# Mutating a nanobody against the chaperone NapD

The target was the chaperone NapD from Ignatzschineria, or possibly one domain of it.

Target sequence: MAIATTQPKHNVCGIIVKTHRDDKDALLAFLATVESCNIVDSTNTQLAAIIEDTTIRSAYEAMALIKDLPIVQDVTLINHFYK

Starting nanobody (both chains are numbered sequentially, not by an antibody scheme): QVQLVESGGGPVEAGGSLRLSCAASGRTFSIAMMAWFRQAPGKEREFLSVLLWDTGTASIADSVKGRFTMSRDPAKITVYLQMNGLKPEDTAVYYCAAYSRPPGGRRPRGGRWSDWGQGTQVTVSS

Every structure and every effect of a mutation described here was inferred from computational predictions, not measured.

## 1. S59N and R107N

In the starting design, the first template, S59 of CDR2 lay against target A29 and F30 and hydrogen-bonded to the A29 backbone. R107 of CDR3 packed on target K67 and bonded to its backbone. With both changed to asparagine, predicted affinity was compromised.

The candidate had no reliable pose. Asparagine may have been too short to replace the arginine, but the two mutations could not be separated.

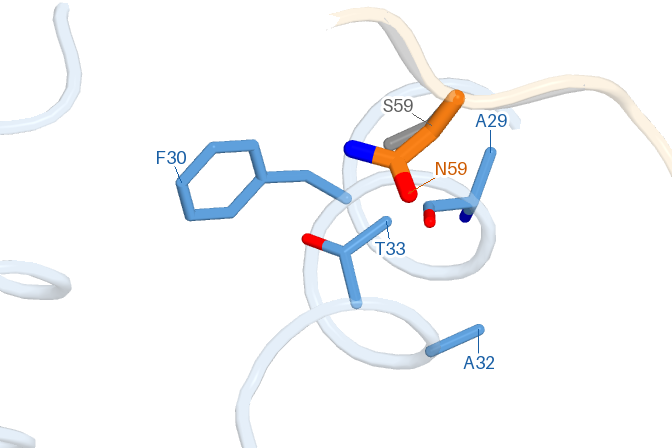
S59N overlaid on the template's pose near target A29, F30 and T33, with the old side chain gray, the new one orange and target residues blue. Only one of the repeated predictions is pictured each time, with dashes for its possible hydrogen bonds; a bond that most other predictions lack is treated as absent in the text.

## 2. Y99G and P108R

Both positions lay in CDR3. Y99 packed on the target loop residues P70 and I71 and hydrogen-bonded to the P70 backbone, while P108 only grazed P70. The candidate was predicted to perform better and became the template.

G99 scarcely reached P70, and R108 found no lasting partner. The gains came elsewhere: binder V50, T57 and R112 settled on target A29, T33 and P70, respectively. Removing the ring or the proline may have let the nanobody seat differently.

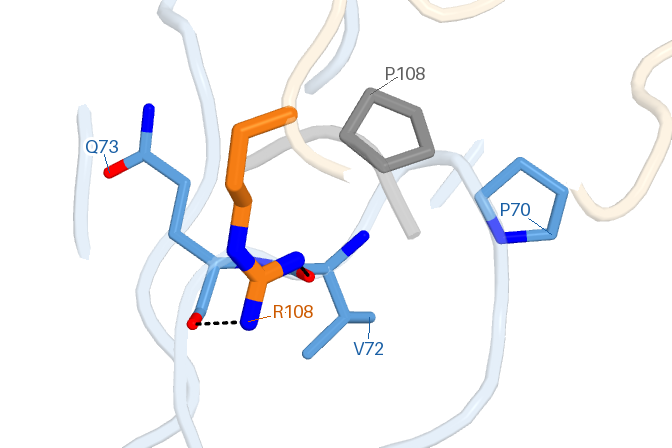
P108R beside target P70, V72 and Q73.

## 3. V50E and W113Y

V50 of CDR2 rested on target A29, and W113 of CDR3 hydrogen-bonded to target D23 while packing on I71. This variant showed far poorer predicted binding.

No dependable pose emerged. Glutamate probably put a charge against a nonpolar helix surface, and tyrosine may not have reproduced the indole's combination of bonding and packing.

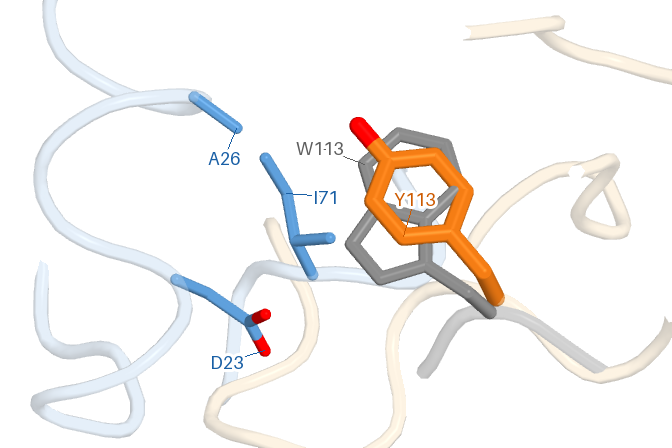
W113Y overlaid on the template's pose near target D23, A26 and I71.

## 4. V50P and L52D

These mutations replaced neighboring CDR2 contacts, V50 on target A29 and L52 on target F30. Predicted affinity fell sharply.

The complex could not be modelled with confidence. Proline could have distorted the binder's strand, and aspartate would have paid to shed its water beside a phenyl ring.

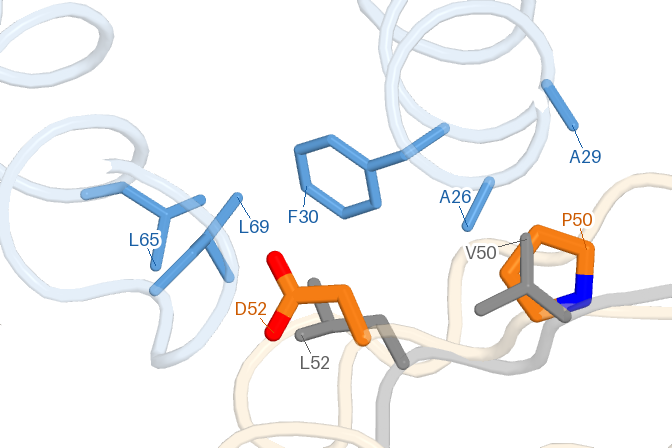
V50P and L52D near target A29, F30, L65 and L69.

## 5. L52I and R112A

In the template, L52 touched target F30, and R112 of CDR3 lay across target P70 and I71. The candidate performed on par with the template in the prediction and was not adopted.

I52 still met F30. A112 kept both loop contacts and added a hydrogen bond from its backbone to target D23, suggesting that the long, charged side chain was dispensable here.

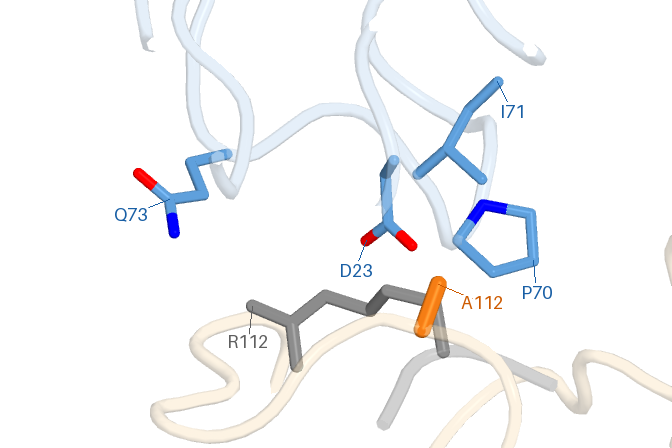
R112A beside target D23, P70 and I71.

## 6. T57G and G99A

T57 of CDR2 packed against T33 on the target helix, and G99 just brushed target P70. The variant showed much weaker modelled binding.

Its placement was uncertain. Glycine removed the side chain that had met T33, while even a methyl group at 99 might have altered the base of CDR3.

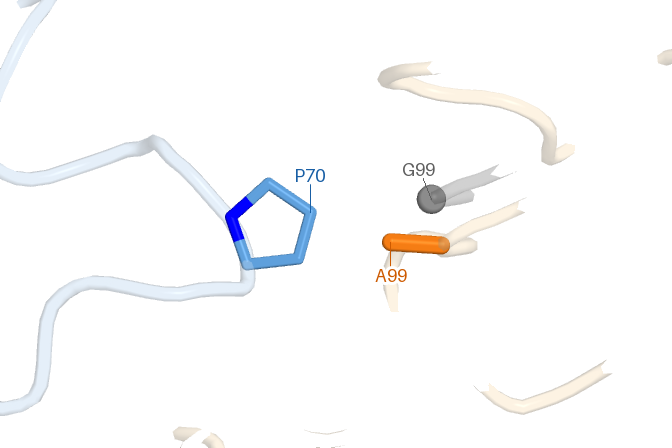
G99A next to target P70.

## 7. A58L, G99K and R112L

A58 of CDR2 and G99 made only glancing contact with target T33 and P70, respectively, whereas R112 packed on P70 and I71. Predicted affinity was reduced.

There was no trustworthy pose to inspect. Since position 112 had apparently tolerated alanine, the added bulk at 58 or 99 was a reasonable suspect, though leucine at 112 could not be cleared.

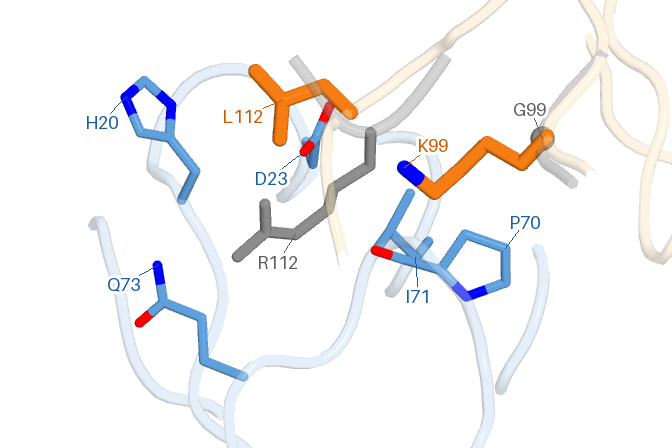
R112L and G99K overlaid on the template's pose near target D23, P70 and I71.

## 8. R106G and G111E

Neither of these CDR3 residues had a persistent contact with the target. The candidate was predicted to perform far better and took over as the template.

The contacts did not explain the gain. G106 stayed clear of the target, E111 only skimmed P70, and binder R112 lost its packing on P70 and I71. Lowering the positive charge of this arginine-rich loop, or moving its flexible point, may have favored a more suitable conformation.

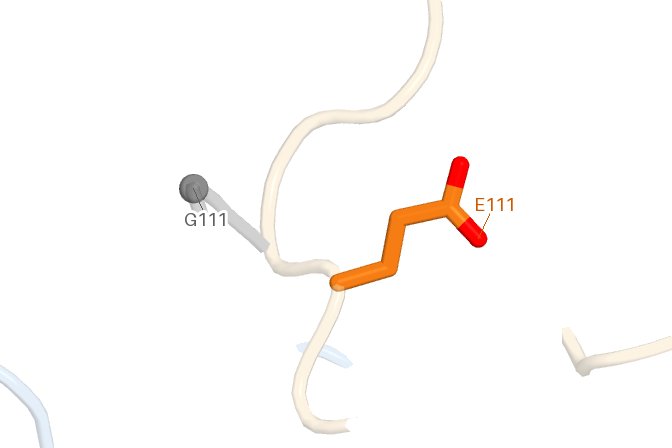
G111E with the earlier binder overlaid on the candidate's pose and no target residue near enough to draw.

## 9. F29S and G99Y

Binder F29, in CDR1, made no regular target contact, and G99 was still at the edge of target P70. The variant showed far poorer computed binding.

No convincing pose was found. The phenylalanine may have supported CDR1 from within, and the restored tyrosine may no longer have suited the altered CDR3.

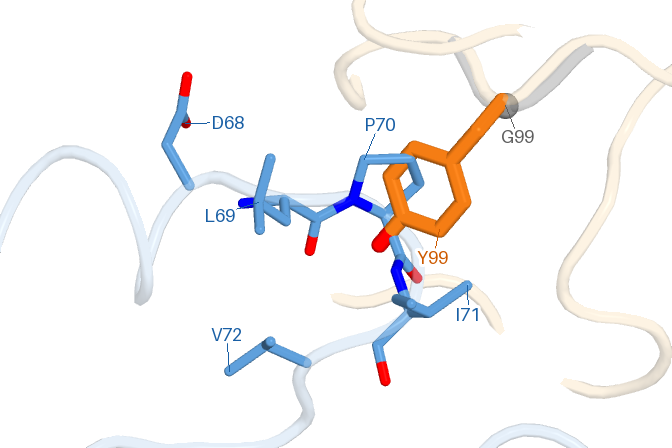
G99Y overlaid on the template's pose near target L69, P70 and I71.

## 10. G99Y, G104S and S114V

Of these three CDR3 residues, only G99 touched the target, lightly, at P70. Predicted affinity was lower.

Y99 packed on P70 and I71 and hydrogen-bonded to target D23, and binder R112 gained a salt bridge to D22, while S104 and V114 stayed unengaged. However, binder W113 lost its own bond to D23, M33 left target L69, and V50 left target F30. The tyrosine seemed to gain its contacts at the expense of others.

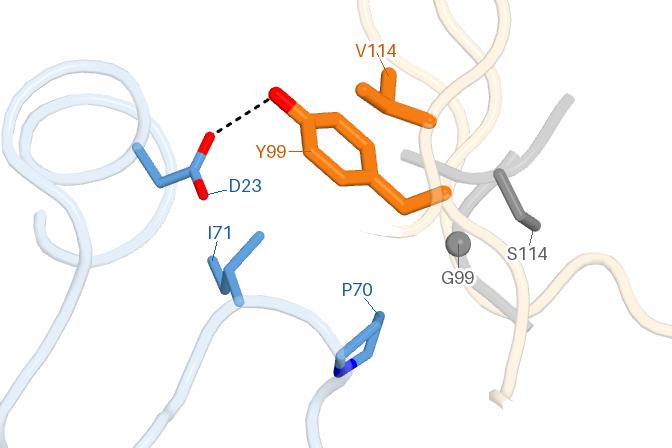
G99Y and S114V with target D23, P70 and I71.

## 11. G99R and R108P

Arginine replaced the glycine that grazed target P70, and R108, which had no stable partner, reverted to proline. The candidate was predicted to perform far worse than the template.

It could not be placed reliably. A large side chain at 99 or renewed stiffness at 108 could each have reshaped CDR3.

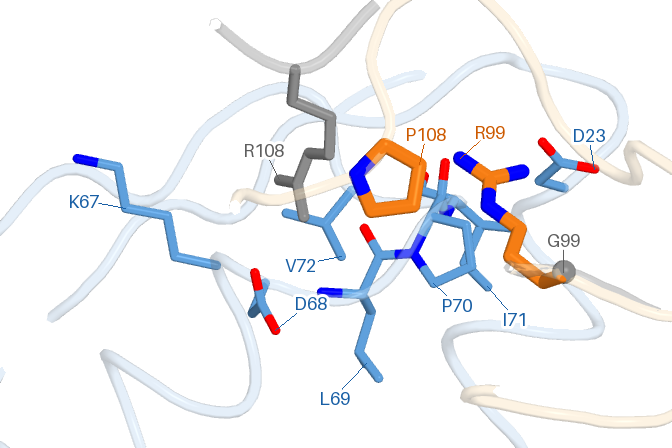
R108P and G99R overlaid on the template's pose near target D23, D68, P70 and I71.

## 12. G99H and R108N

The same two positions, one skirting target P70 and the other free of lasting contact, received histidine and asparagine. The variant showed much poorer predicted binding.

Again the pose was unresolved. With no proline introduced this time, suspicion shifted toward the loss of G99, although both candidates had also given up R108.

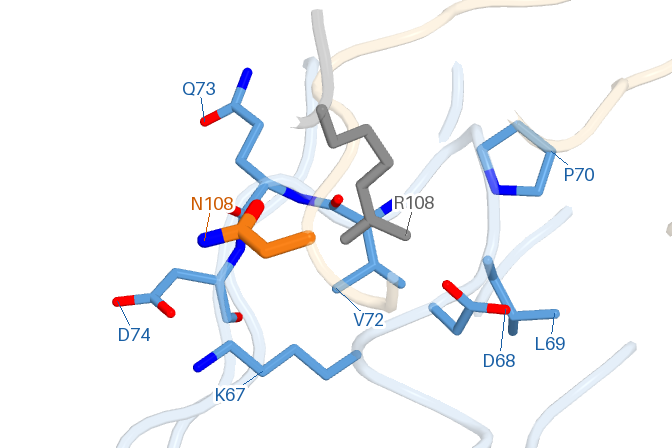
R108N overlaid on the template's pose near target D68, P70 and V72.

## 13. R101I, R108K and G110S

R101 of CDR3 formed a salt bridge with D68 on a target helix, while R108 and G110 had no consistent contacts. Predicted affinity dropped steeply.

The model gave no firm pose. Isoleucine could not pair with the aspartate, a likelier cause than the conservative lysine, but serine at 110 might also have restricted the loop.

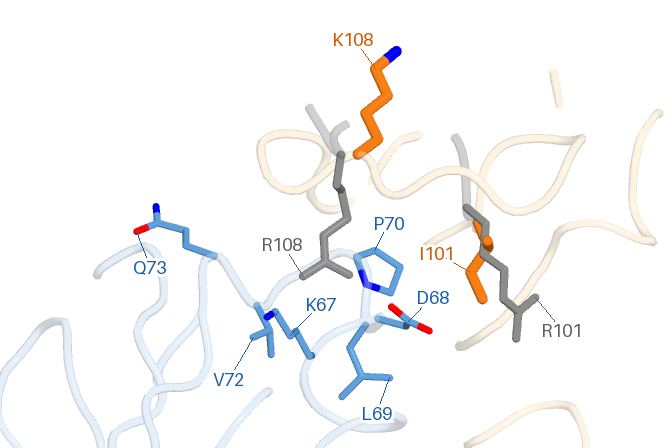
R101I and R108K near target K67, D68 and P70.

## 14. L52W and R108H

L52 packed on target F30, and R108 remained unpartnered. The candidate was predicted to perform about as well as the template, which was retained.

W52 reached both F30 and L69 of the target, while H108 made no lasting contact. The hydrophobic patch evidently had room for a large ring, and arginine at 108 appeared not to be essential.

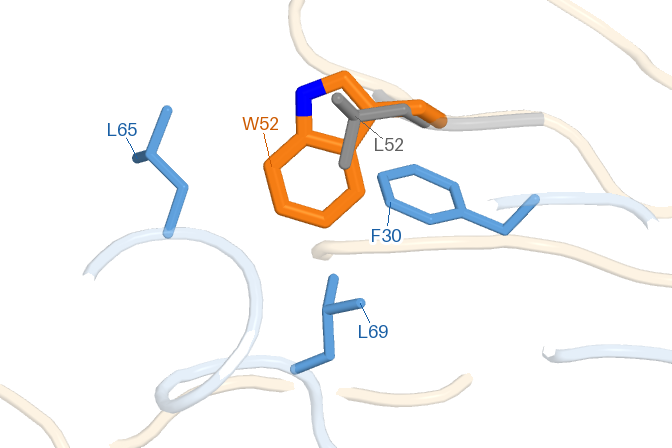
L52W against target F30, L65 and L69.

## 15. R101N and R108W

These mutations replaced R101, the partner of target D68, and the unengaged R108. The variant showed poorer modelled binding.

N101 barely reached D68 and P70, and W108 merely brushed P70. A charge pair had been exchanged for marginal contacts, which probably accounted for the decline.

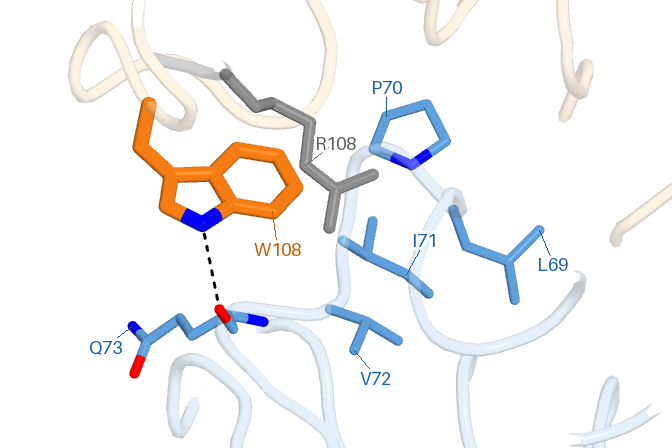
R108W near target P70, I71 and V72, with the earlier binder overlaid on the candidate's pose.

## 16. G99S and R108N

G99 offered only its light touch on target P70, and R108 nothing steady. Predicted affinity was severely compromised.

Yet both new residues packed on P70, N108 hydrogen-bonded to its backbone, and binder R112 formed a salt bridge with target D22. These additions did not explain the loss; a less favorable loop shape without G99 was one possibility.

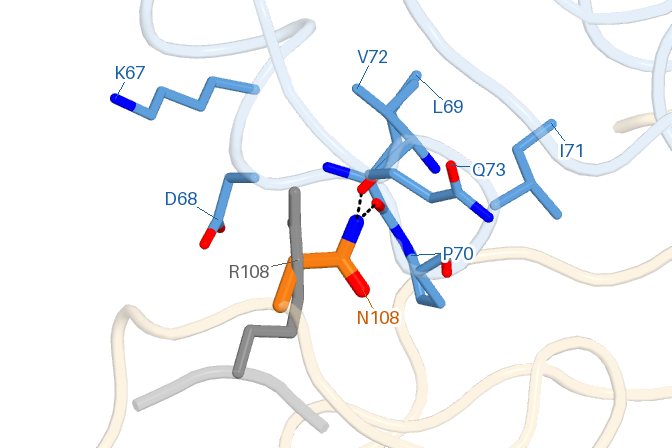
R108N beside target L69, P70 and I71.

## 17. G99Y and P103S

Tyrosine again replaced G99 at the fringe of target P70, now with serine for P103, a CDR3 residue without stable target contact. The candidate performed far worse than the template in the prediction.

No credible pose resulted. This was the third set of partner mutations with which Y99 had fared poorly, though losing the proline may also have loosened the loop.

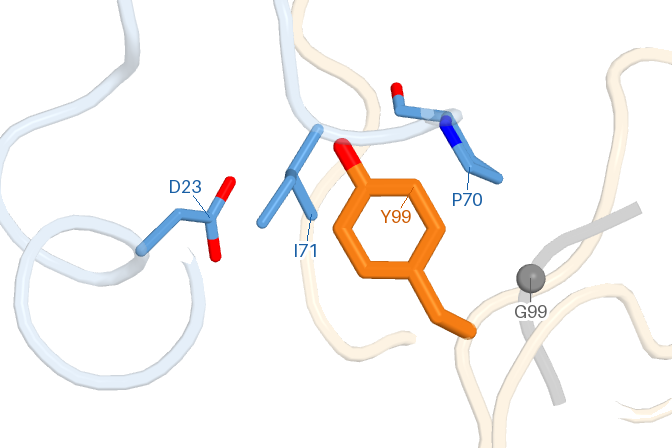
G99Y near target D23, P70 and I71.

## 18. A32L, L52I and G99A

Binder A32, in CDR1, packed on target P70, which G99 grazed, and L52 lay on target F30. The variant showed far weaker predicted binding.

A99 packed on P70, but L32 only skimmed it and D68. I52 met target F30 and T33, and binder R112 regained I71. Meanwhile binder M33 lost P70 and V50 lost F30. Because I52 had been tolerated earlier, extra bulk around P70 seemed the likelier disturbance.

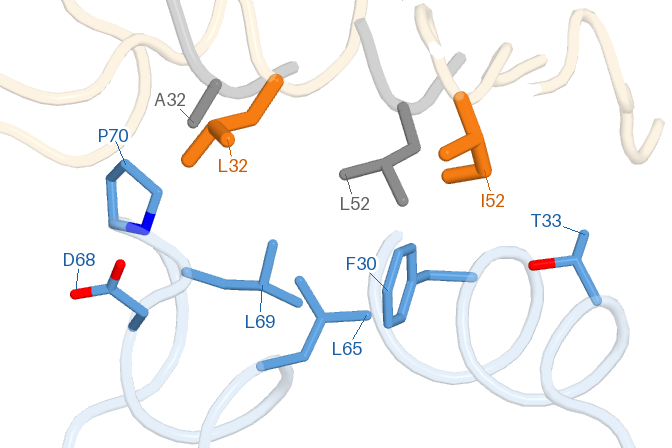
L52I and A32L with target F30, T33, D68 and P70.

## 19. L52Y, S59N and S100G

L52 packed on target F30, S59 touched target A29 and bonded to its backbone, and S100 of CDR3 barely met target P70. Predicted affinity improved greatly, and the candidate became the template.

Y52 spanned target F30, L65 and L69. N59 kept the A29 contact and hydrogen bond and also reached T33, while G100 still only grazed P70. Binder M33 gained F30 and P102 gained D68, although binder A32 left P70. Fuller coverage of the hydrophobic patch plausibly helped, but no mutation was tested alone. N59's presence here suggested that R107N, or the different template, had been the problem in the first candidate.

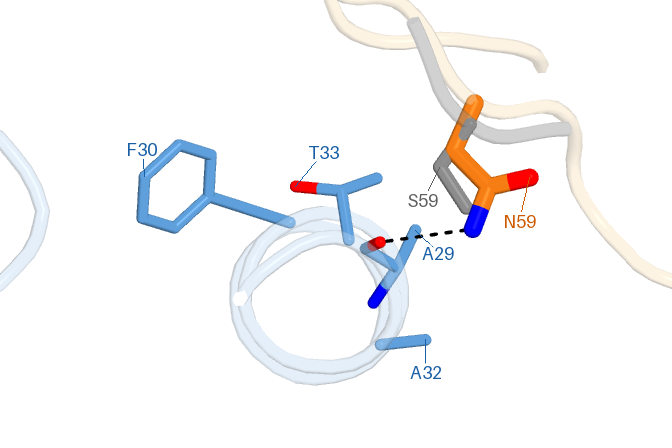
S59N beside target A29, F30 and T33.

## The best design and what NapD asks of a binder

Candidate 19 was the best overall, with a confidently modelled interface and far better predicted binding than the start. It carried L52Y, S59N, Y99G, S100G, R106G, P108R and G111E.

Final sequence: QVQLVESGGGPVEAGGSLRLSCAASGRTFSIAMMAWFRQAPGKEREFLSVLYWDTGTANIADSVKGRFTMSRDPAKITVYLQMNGLKPEDTAVYYCAAGGRPPGGGRRRGERWSDWGQGTQVTVSS

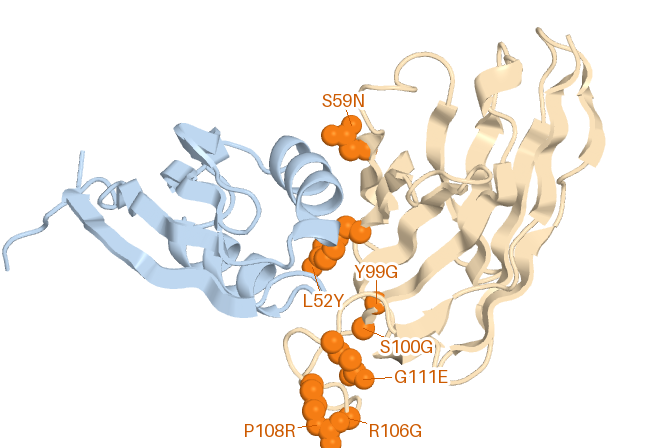
The whole final complex, with the target pale blue, the binder pale orange and side chains differing from the start as orange spheres.

The predictions favored nonpolar coverage of the target's two helices and the adjoining loop. Binder M33 contacted F30, L69, P70 and I71, framework F47 lay on D25, A26 and A29, and V50 covered A29 and F30. Position 52 accepted aliphatic or aromatic side chains, with tyrosine in the best design. Small polar residues suited the rim, where binder T57 met T33 and N59 bonded to the backbone of A29.

Target D23 was the main polar anchor. Binder W113 hydrogen-bonded to it while packing on I71. In the final model R112 also formed a salt bridge with it, touched H20 and made a backbone-to-backbone bond with P70, although alanine had been tolerated there earlier. Binder P102 packed on target D68. Arginine was worth keeping at 101, since both candidates that replaced it declined, even though its salt bridge was not among the final contacts.

Above all, the predictions favored glycine at 99: every candidate that replaced it fared worse, albeit always with other mutations present. They also argued against acidic residues at 50 or 52, proline at 50, replacing W113 and crowding target P70. Extra contacts to that loop were no guarantee of better predicted binding, particularly when M33 and V50 lost some of theirs.